# Substitutions in a minibinder for an Hpt domain-containing protein

The target is an Hpt domain-containing protein from a Bacteroidales bacterium.

Target sequence: MNRKFKYVKLSYLKELSEESNDFIAEMINIFIRQVPVYITNMNKYLKDRNYEALNREAHTAKSSAMVFNMEETAEILKEIELTANDNNRNSISALISKAGNELNLACRELTDYLSEITNS

Starting binder, the first template: MSRRERREYIVDLIIFYAIILAWLIRALIRALASGDDEDSRRKVAKLRKQIERVAPDVERYARELREAEE

Computed backbone of the complex, before any changes:
């Protein structure tokens, strides 16, 4: 049962993969492993004032979110990537939290989807 | 994050985007083979743009993996 996704659209990945379930599952599993790392690293780099590393991590998270058509989340990550500095740390912290919550909810949607395609 | 965990993270990223890149290149080859009409040219242009966005990331991750090896 392919339920409504709130944060994720699989249309790009399905089109690209010619709807191969094994391919889609592999990409989803990698994403689910990586999301906690994106969130942990972005928070750490912000705390450490390491904006070069923060920008690279936000860019990576954004690129991965775009594969799953998470357009609103990708815009948040783009803002972090392009604007983070010493003058807006509280703002950037809030953006990391917002993107992180959306990424975590996407992982739940994708976990449910994996369960469906593994059992059918 | 441990050195092994960092290597595993980078390897996962390389795999993820290498797979995406391989499928984009496959789609590009098909679009080039479909002829020279306006639809085919538009597909080619879009795919080239997507490849141009993804390929530098794979190169960067590969560089980061070398650096993680010391």

All structures and binding changes here are computed predictions, unconfirmed by measurement.

## Trial 1: D12N/F16A

If D12N/F16A is introduced, does binding go down?

Prediction: Yes, it drops. On the binder's first helix, F16 lies against target M27, I30, S64, V67 and F68, whereas alanine reaches only I30. Neutral N12 gives up aspartate's salt bridge to target R33 and hydrogen bond to Q34. Either loss could matter, and the template stays.

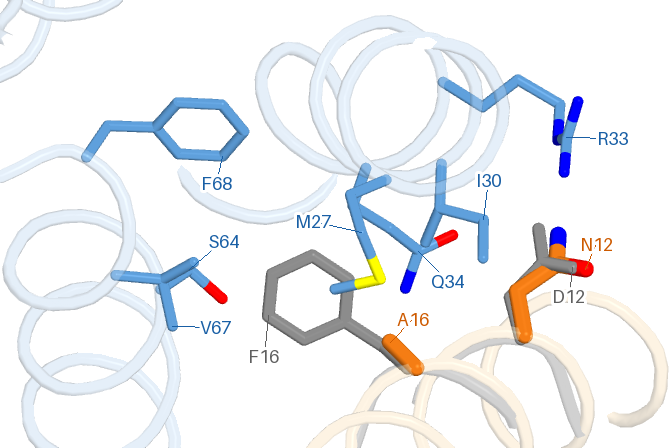
D12N/F16A near target M27, I30, R33 and F68, with old side chains gray, new ones orange and target residues blue. Throughout, dashed lines are the polar contacts of just the one model drawn; a bond that most other predictions lack is treated as absent in the text.

## Trial 2: L13F/Y61H

True or false: L13F/Y61H makes the binder weaker.

Prediction: True, it becomes weaker. Binder L13 fits against target Q34, Y38 and T60, but the bulkier phenylalanine retains only T60. On the second helix, shorter H61 loses tyrosine's hydrogen bond to target T60. Neither is kept.

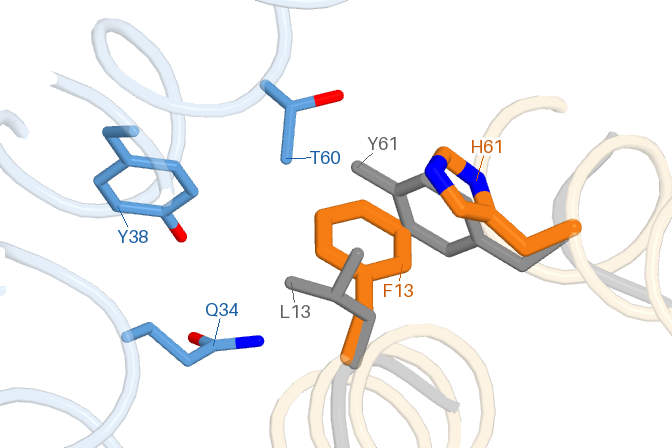
L13F/Y61H with target Q34, Y38 and T60.

## Trial 3: R60F

What does R60F do to target engagement?

Prediction: Probably nothing. Binder R60, on the second helix, sits near the like charge of target R56. Phenylalanine replaces that pairing with packing against R56, yet the seemingly better chemistry brings no clear gain. R60 stays.

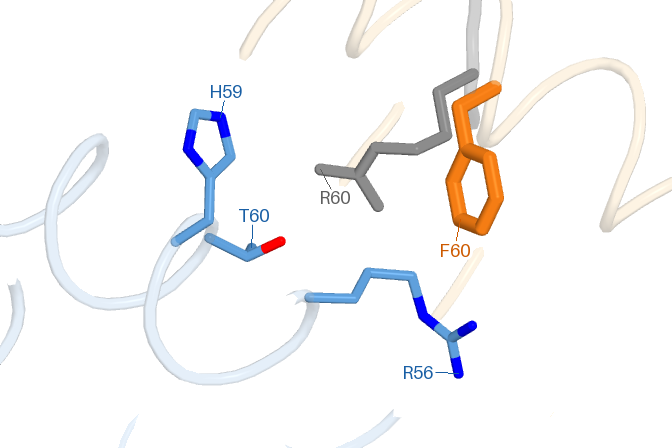
R60F with target R56, H59 and T60.

## Trial 4: I15R

What is the effect of I15R on binding?

Prediction: Positive. On the first helix, I15 only grazes target E26 and I30. Arginine rests against I30, and binder I19 gains contact with E26. A positive charge may suit the acidic E26 nearby, although no salt bridge appears. This becomes the template.

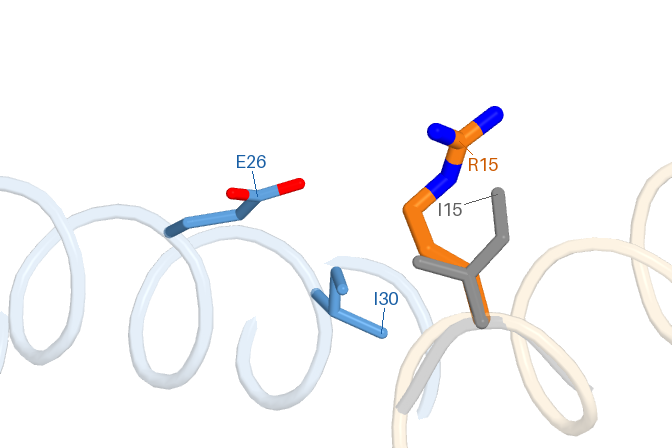
I15R with target E26 and I30.

## Trial 5: Y9T/D12T

Does binding fall with Y9T/D12T?

Prediction: Yes, sharply. In the template's first helix, Y9 spans target Q34, V37 and Y38 and hydrogen-bonds to E57, while D12 pairs with target R33. Threonine has neither the reach nor the charge, which may explain the loss, but the variant cannot be placed reliably, so its contacts are unknown. Both are discarded.

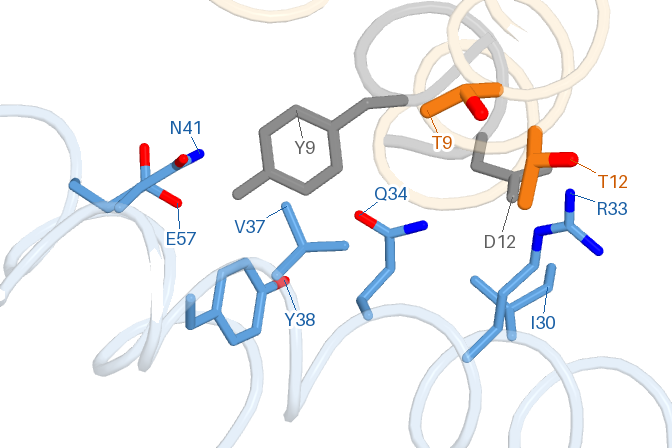
Y9T/D12T with target R33, Q34, Y38 and E57.

## Trial 6: I20V/Y61I

True or false: I20V/Y61I weakens binding.

Prediction: True. Binder I20 meets target L16 and M27, while the smaller valine only skims M27 and V67. I61, lacking tyrosine's hydroxyl and length, leaves target T60. A new salt bridge from binder R60 to target E57 apparently does not compensate, and the template stands.

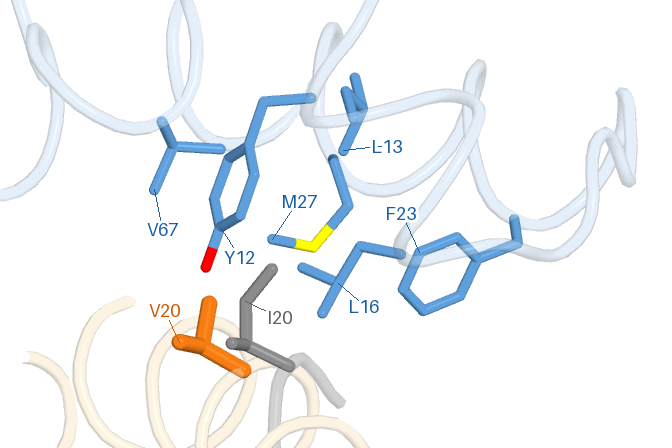
I20V with target L16, M27 and V67.

## Trial 7: E64Y

What follows from E64Y for target engagement?

Prediction: Probably no change. On the second helix, glutamate's salt bridge to target R56 gives way to ring packing against the same residue, and binder R60 is no longer close to that like charge. The effects may cancel. E64 remains.

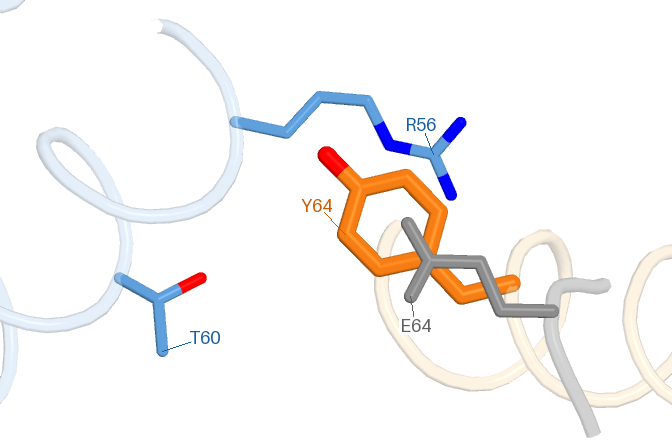
E64Y with target R56 and T60.

## Trial 8: R15I/L24Y

How does R15I/L24Y affect binding?

Prediction: Negative, strongly so. Restored I15 still touches target I30, but binder I19 loses target E26. Further along the helix, Y24 meets target Y12 in place of leucine's partner, L16. Undoing the earlier gain probably contributes, though tyrosine's share is unknown. The pair is dropped.

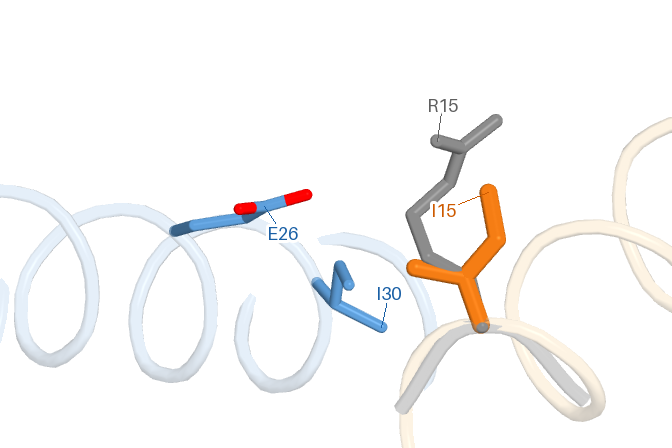
R15I with target E26 and I30.

## Trial 9: I20L/L24Q

With I20L/L24Q, does binding go down?

Prediction: No, it goes up. Binder L20 keeps target M27 but releases L16. Q24 holds leucine's contact with target L16, and its amide adds a hydrogen bond to Y12. That bond is a plausible benefit, but neither substitution is tested alone. Both enter the template.

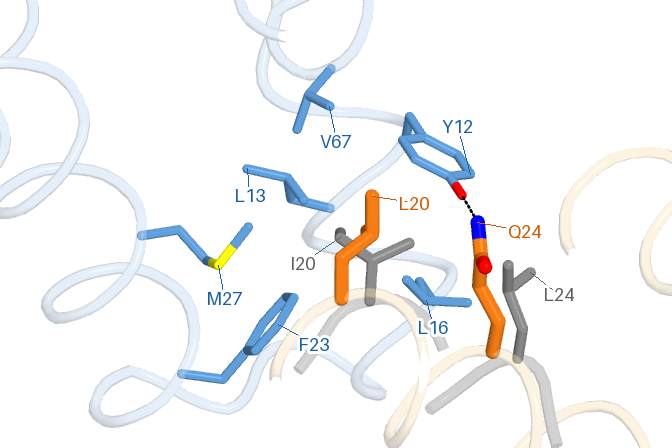
I20L/L24Q with target Y12, L16 and M27.

## Trial 10: F16A/L47V

True or false: F16A/L47V gives a weaker binder.

Prediction: True, much weaker. Alanine again retains only I30 from the ring's target patch, while binder Y17 loses a hydrogen bond to target S64 and binder L20 leaves M27. On the second helix, V47 forfeits just a faint contact with target L16, so the missing ring is the likelier cause. Neither is adopted.

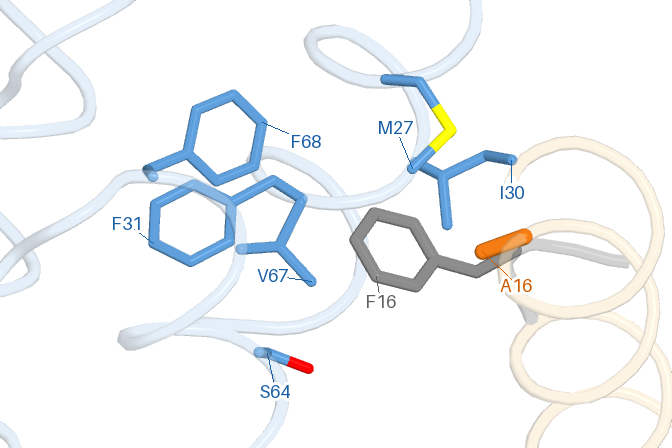
F16A with target M27, I30, V67 and F68.

## Trial 11: V44A

What consequence does V44A have for target engagement?

Prediction: Probably none. Neither valine nor alanine at this second-helix position makes lasting contact with the target, so trimming it has little to disturb at the interface. V44 is retained.

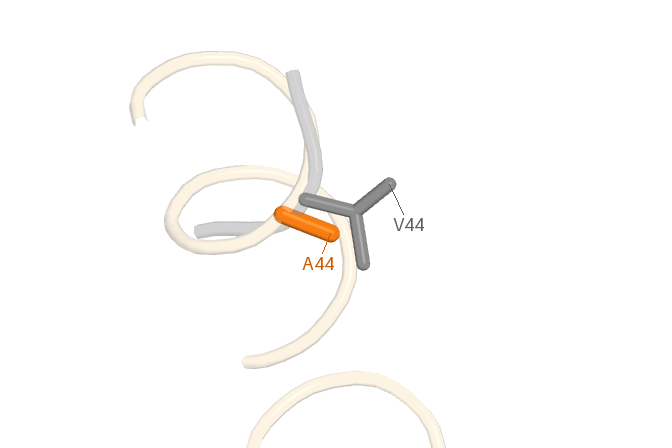
V44A, with no target residue near enough to draw.

## Trial 12: Y9K/F16S

What does Y9K/F16S do to binding?

Prediction: Negative, by a wide margin. Binder K9 keeps target V37 and forms a salt bridge with E57, but loses tyrosine's contacts with Q34 and Y38. Small, polar S16 reaches only target I30. A new charge pair seems poor compensation for both rings, and the template is unchanged.

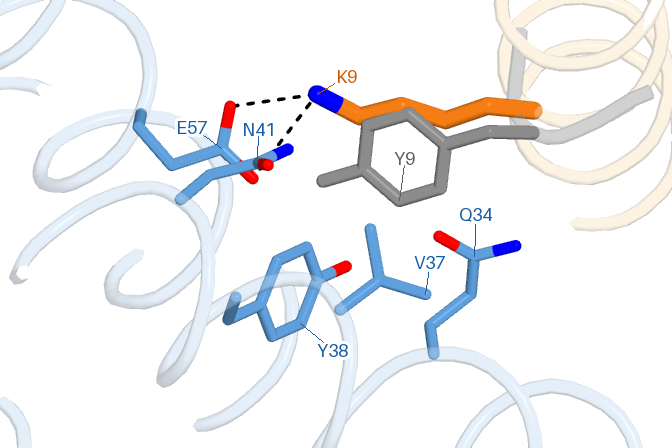
Y9K with target Q34, V37, Y38 and E57.

## Trial 13: D57Y

Does D57Y lower binding?

Prediction: No, it holds steady. Like aspartate, tyrosine hydrogen-bonds from the second helix to target H59, and it also leans against S63. Binder Y17 switches from packing to hydrogen bonding with S63, while binder E64 loses its salt bridge to target R56. These shifts may balance out. D57 stays.

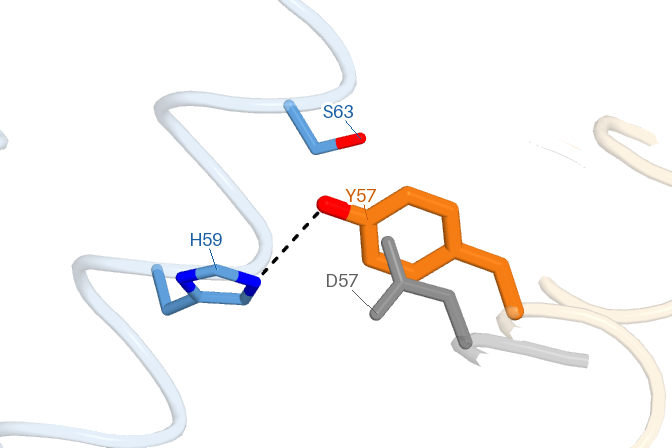
D57Y with target H59 and S63.

## Trial 14: W23K/Q50D

True or false: W23K/Q50D weakens the binder's hold on the target.

Prediction: False, it strengthens it. Binder K23 preserves tryptophan's contacts with target L16 and F23, hydrogen-bonds to the S17 backbone and pairs with E18 in a target loop. Binder R26 also bridges to E18, and binder L20 reaches target V67. On the second helix, D50 keeps glutamine's hydrogen bond to target Y12 but not its packing. Lysine's greasy stem and charged tip plausibly help, though the credit cannot be divided. Both join the template.

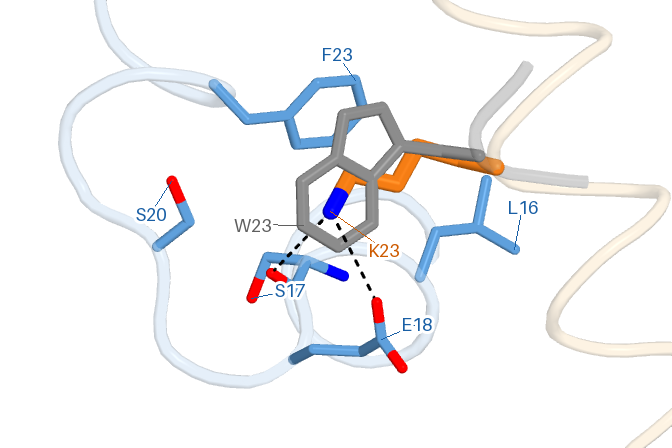
W23K with target L16, S17, E18 and F23.

## Trial 15: D12N/D57E

How does target engagement respond to D12N/D57E?

Prediction: It probably stays the same. Binder N12 again loses the bonds to target R33 and Q34, while the longer E57 preserves the binder's hydrogen bond to target H59. Unless the substitutions offset each other, the R33 salt bridge is dispensable, which points toward F16A as the problem in trial 1. Neither is carried forward.

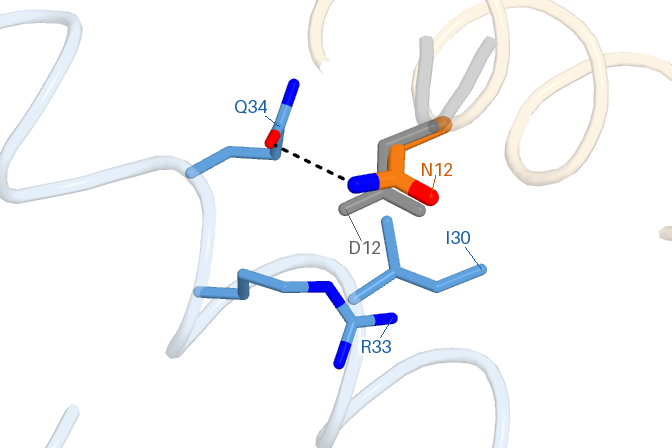
D12N with target I30, R33 and Q34.

## Trial 16: F16E

What is the effect of F16E on binding?

Prediction: Negative, and greatly so. Glutamate still reaches target M27 and I30 but loses S64, V67 and F68, and binder D12, L13 and Y17 also shed contacts. This lone substitution isolates position 16, where a charge is probably a poor replacement for a ring on a mostly nonpolar patch. F16 stays.

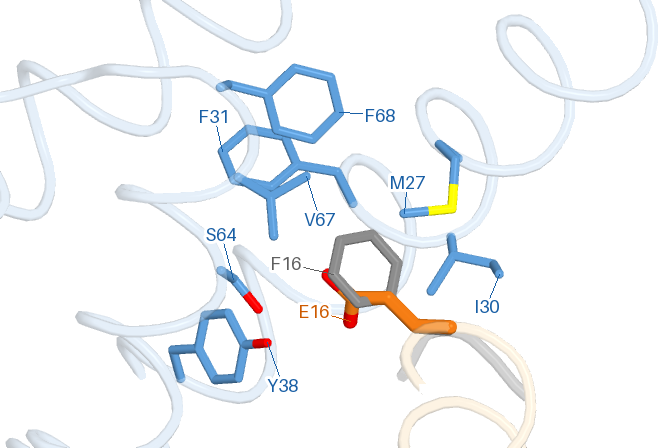
F16E with target M27, I30, V67 and F68.

## The resulting design

The best design carries I15R/I20L/W23K/L24Q/Q50D and is predicted to bind far better than the starting binder, with a confidently modelled interface.

Final sequence: MSRRERREYIVDLIRFYAILLAKQIRALIRALASGDDEDSRRKVAKLRKDIERVAPDVERYARELREAEE

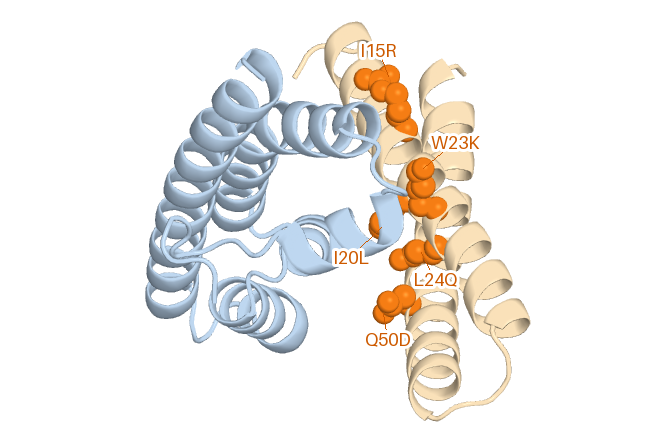
The whole final complex, with the target pale blue, the binder pale orange and side chains that differ from the start as orange spheres.

## What this target wants from a binder

The predictions favor a first helix anchored by a large nonpolar ring, F16, against target M27, I30, V67 and F68. Every variant with a small or charged residue there fares worse. Binder Y9, L13 and Y61 also seem worth keeping for their fit around target Y38 and T60, although they are changed only in pairs. Binder Y17, never varied, hydrogen-bonds to target T60 and S64.

Around that core, the predictions favor arginine at binder position 15 and, on evidence from paired substitutions, leucine at 20 against target M27, lysine at 23 beside target E18, and hydrogen-bonding side chains at 24 and 50 facing target Y12.

The substitutions tried at binder positions 44, 57, 60 and 64 make little predicted difference. Above all, avoid giving up the rings at binder positions 16 and 9, even for a new salt bridge.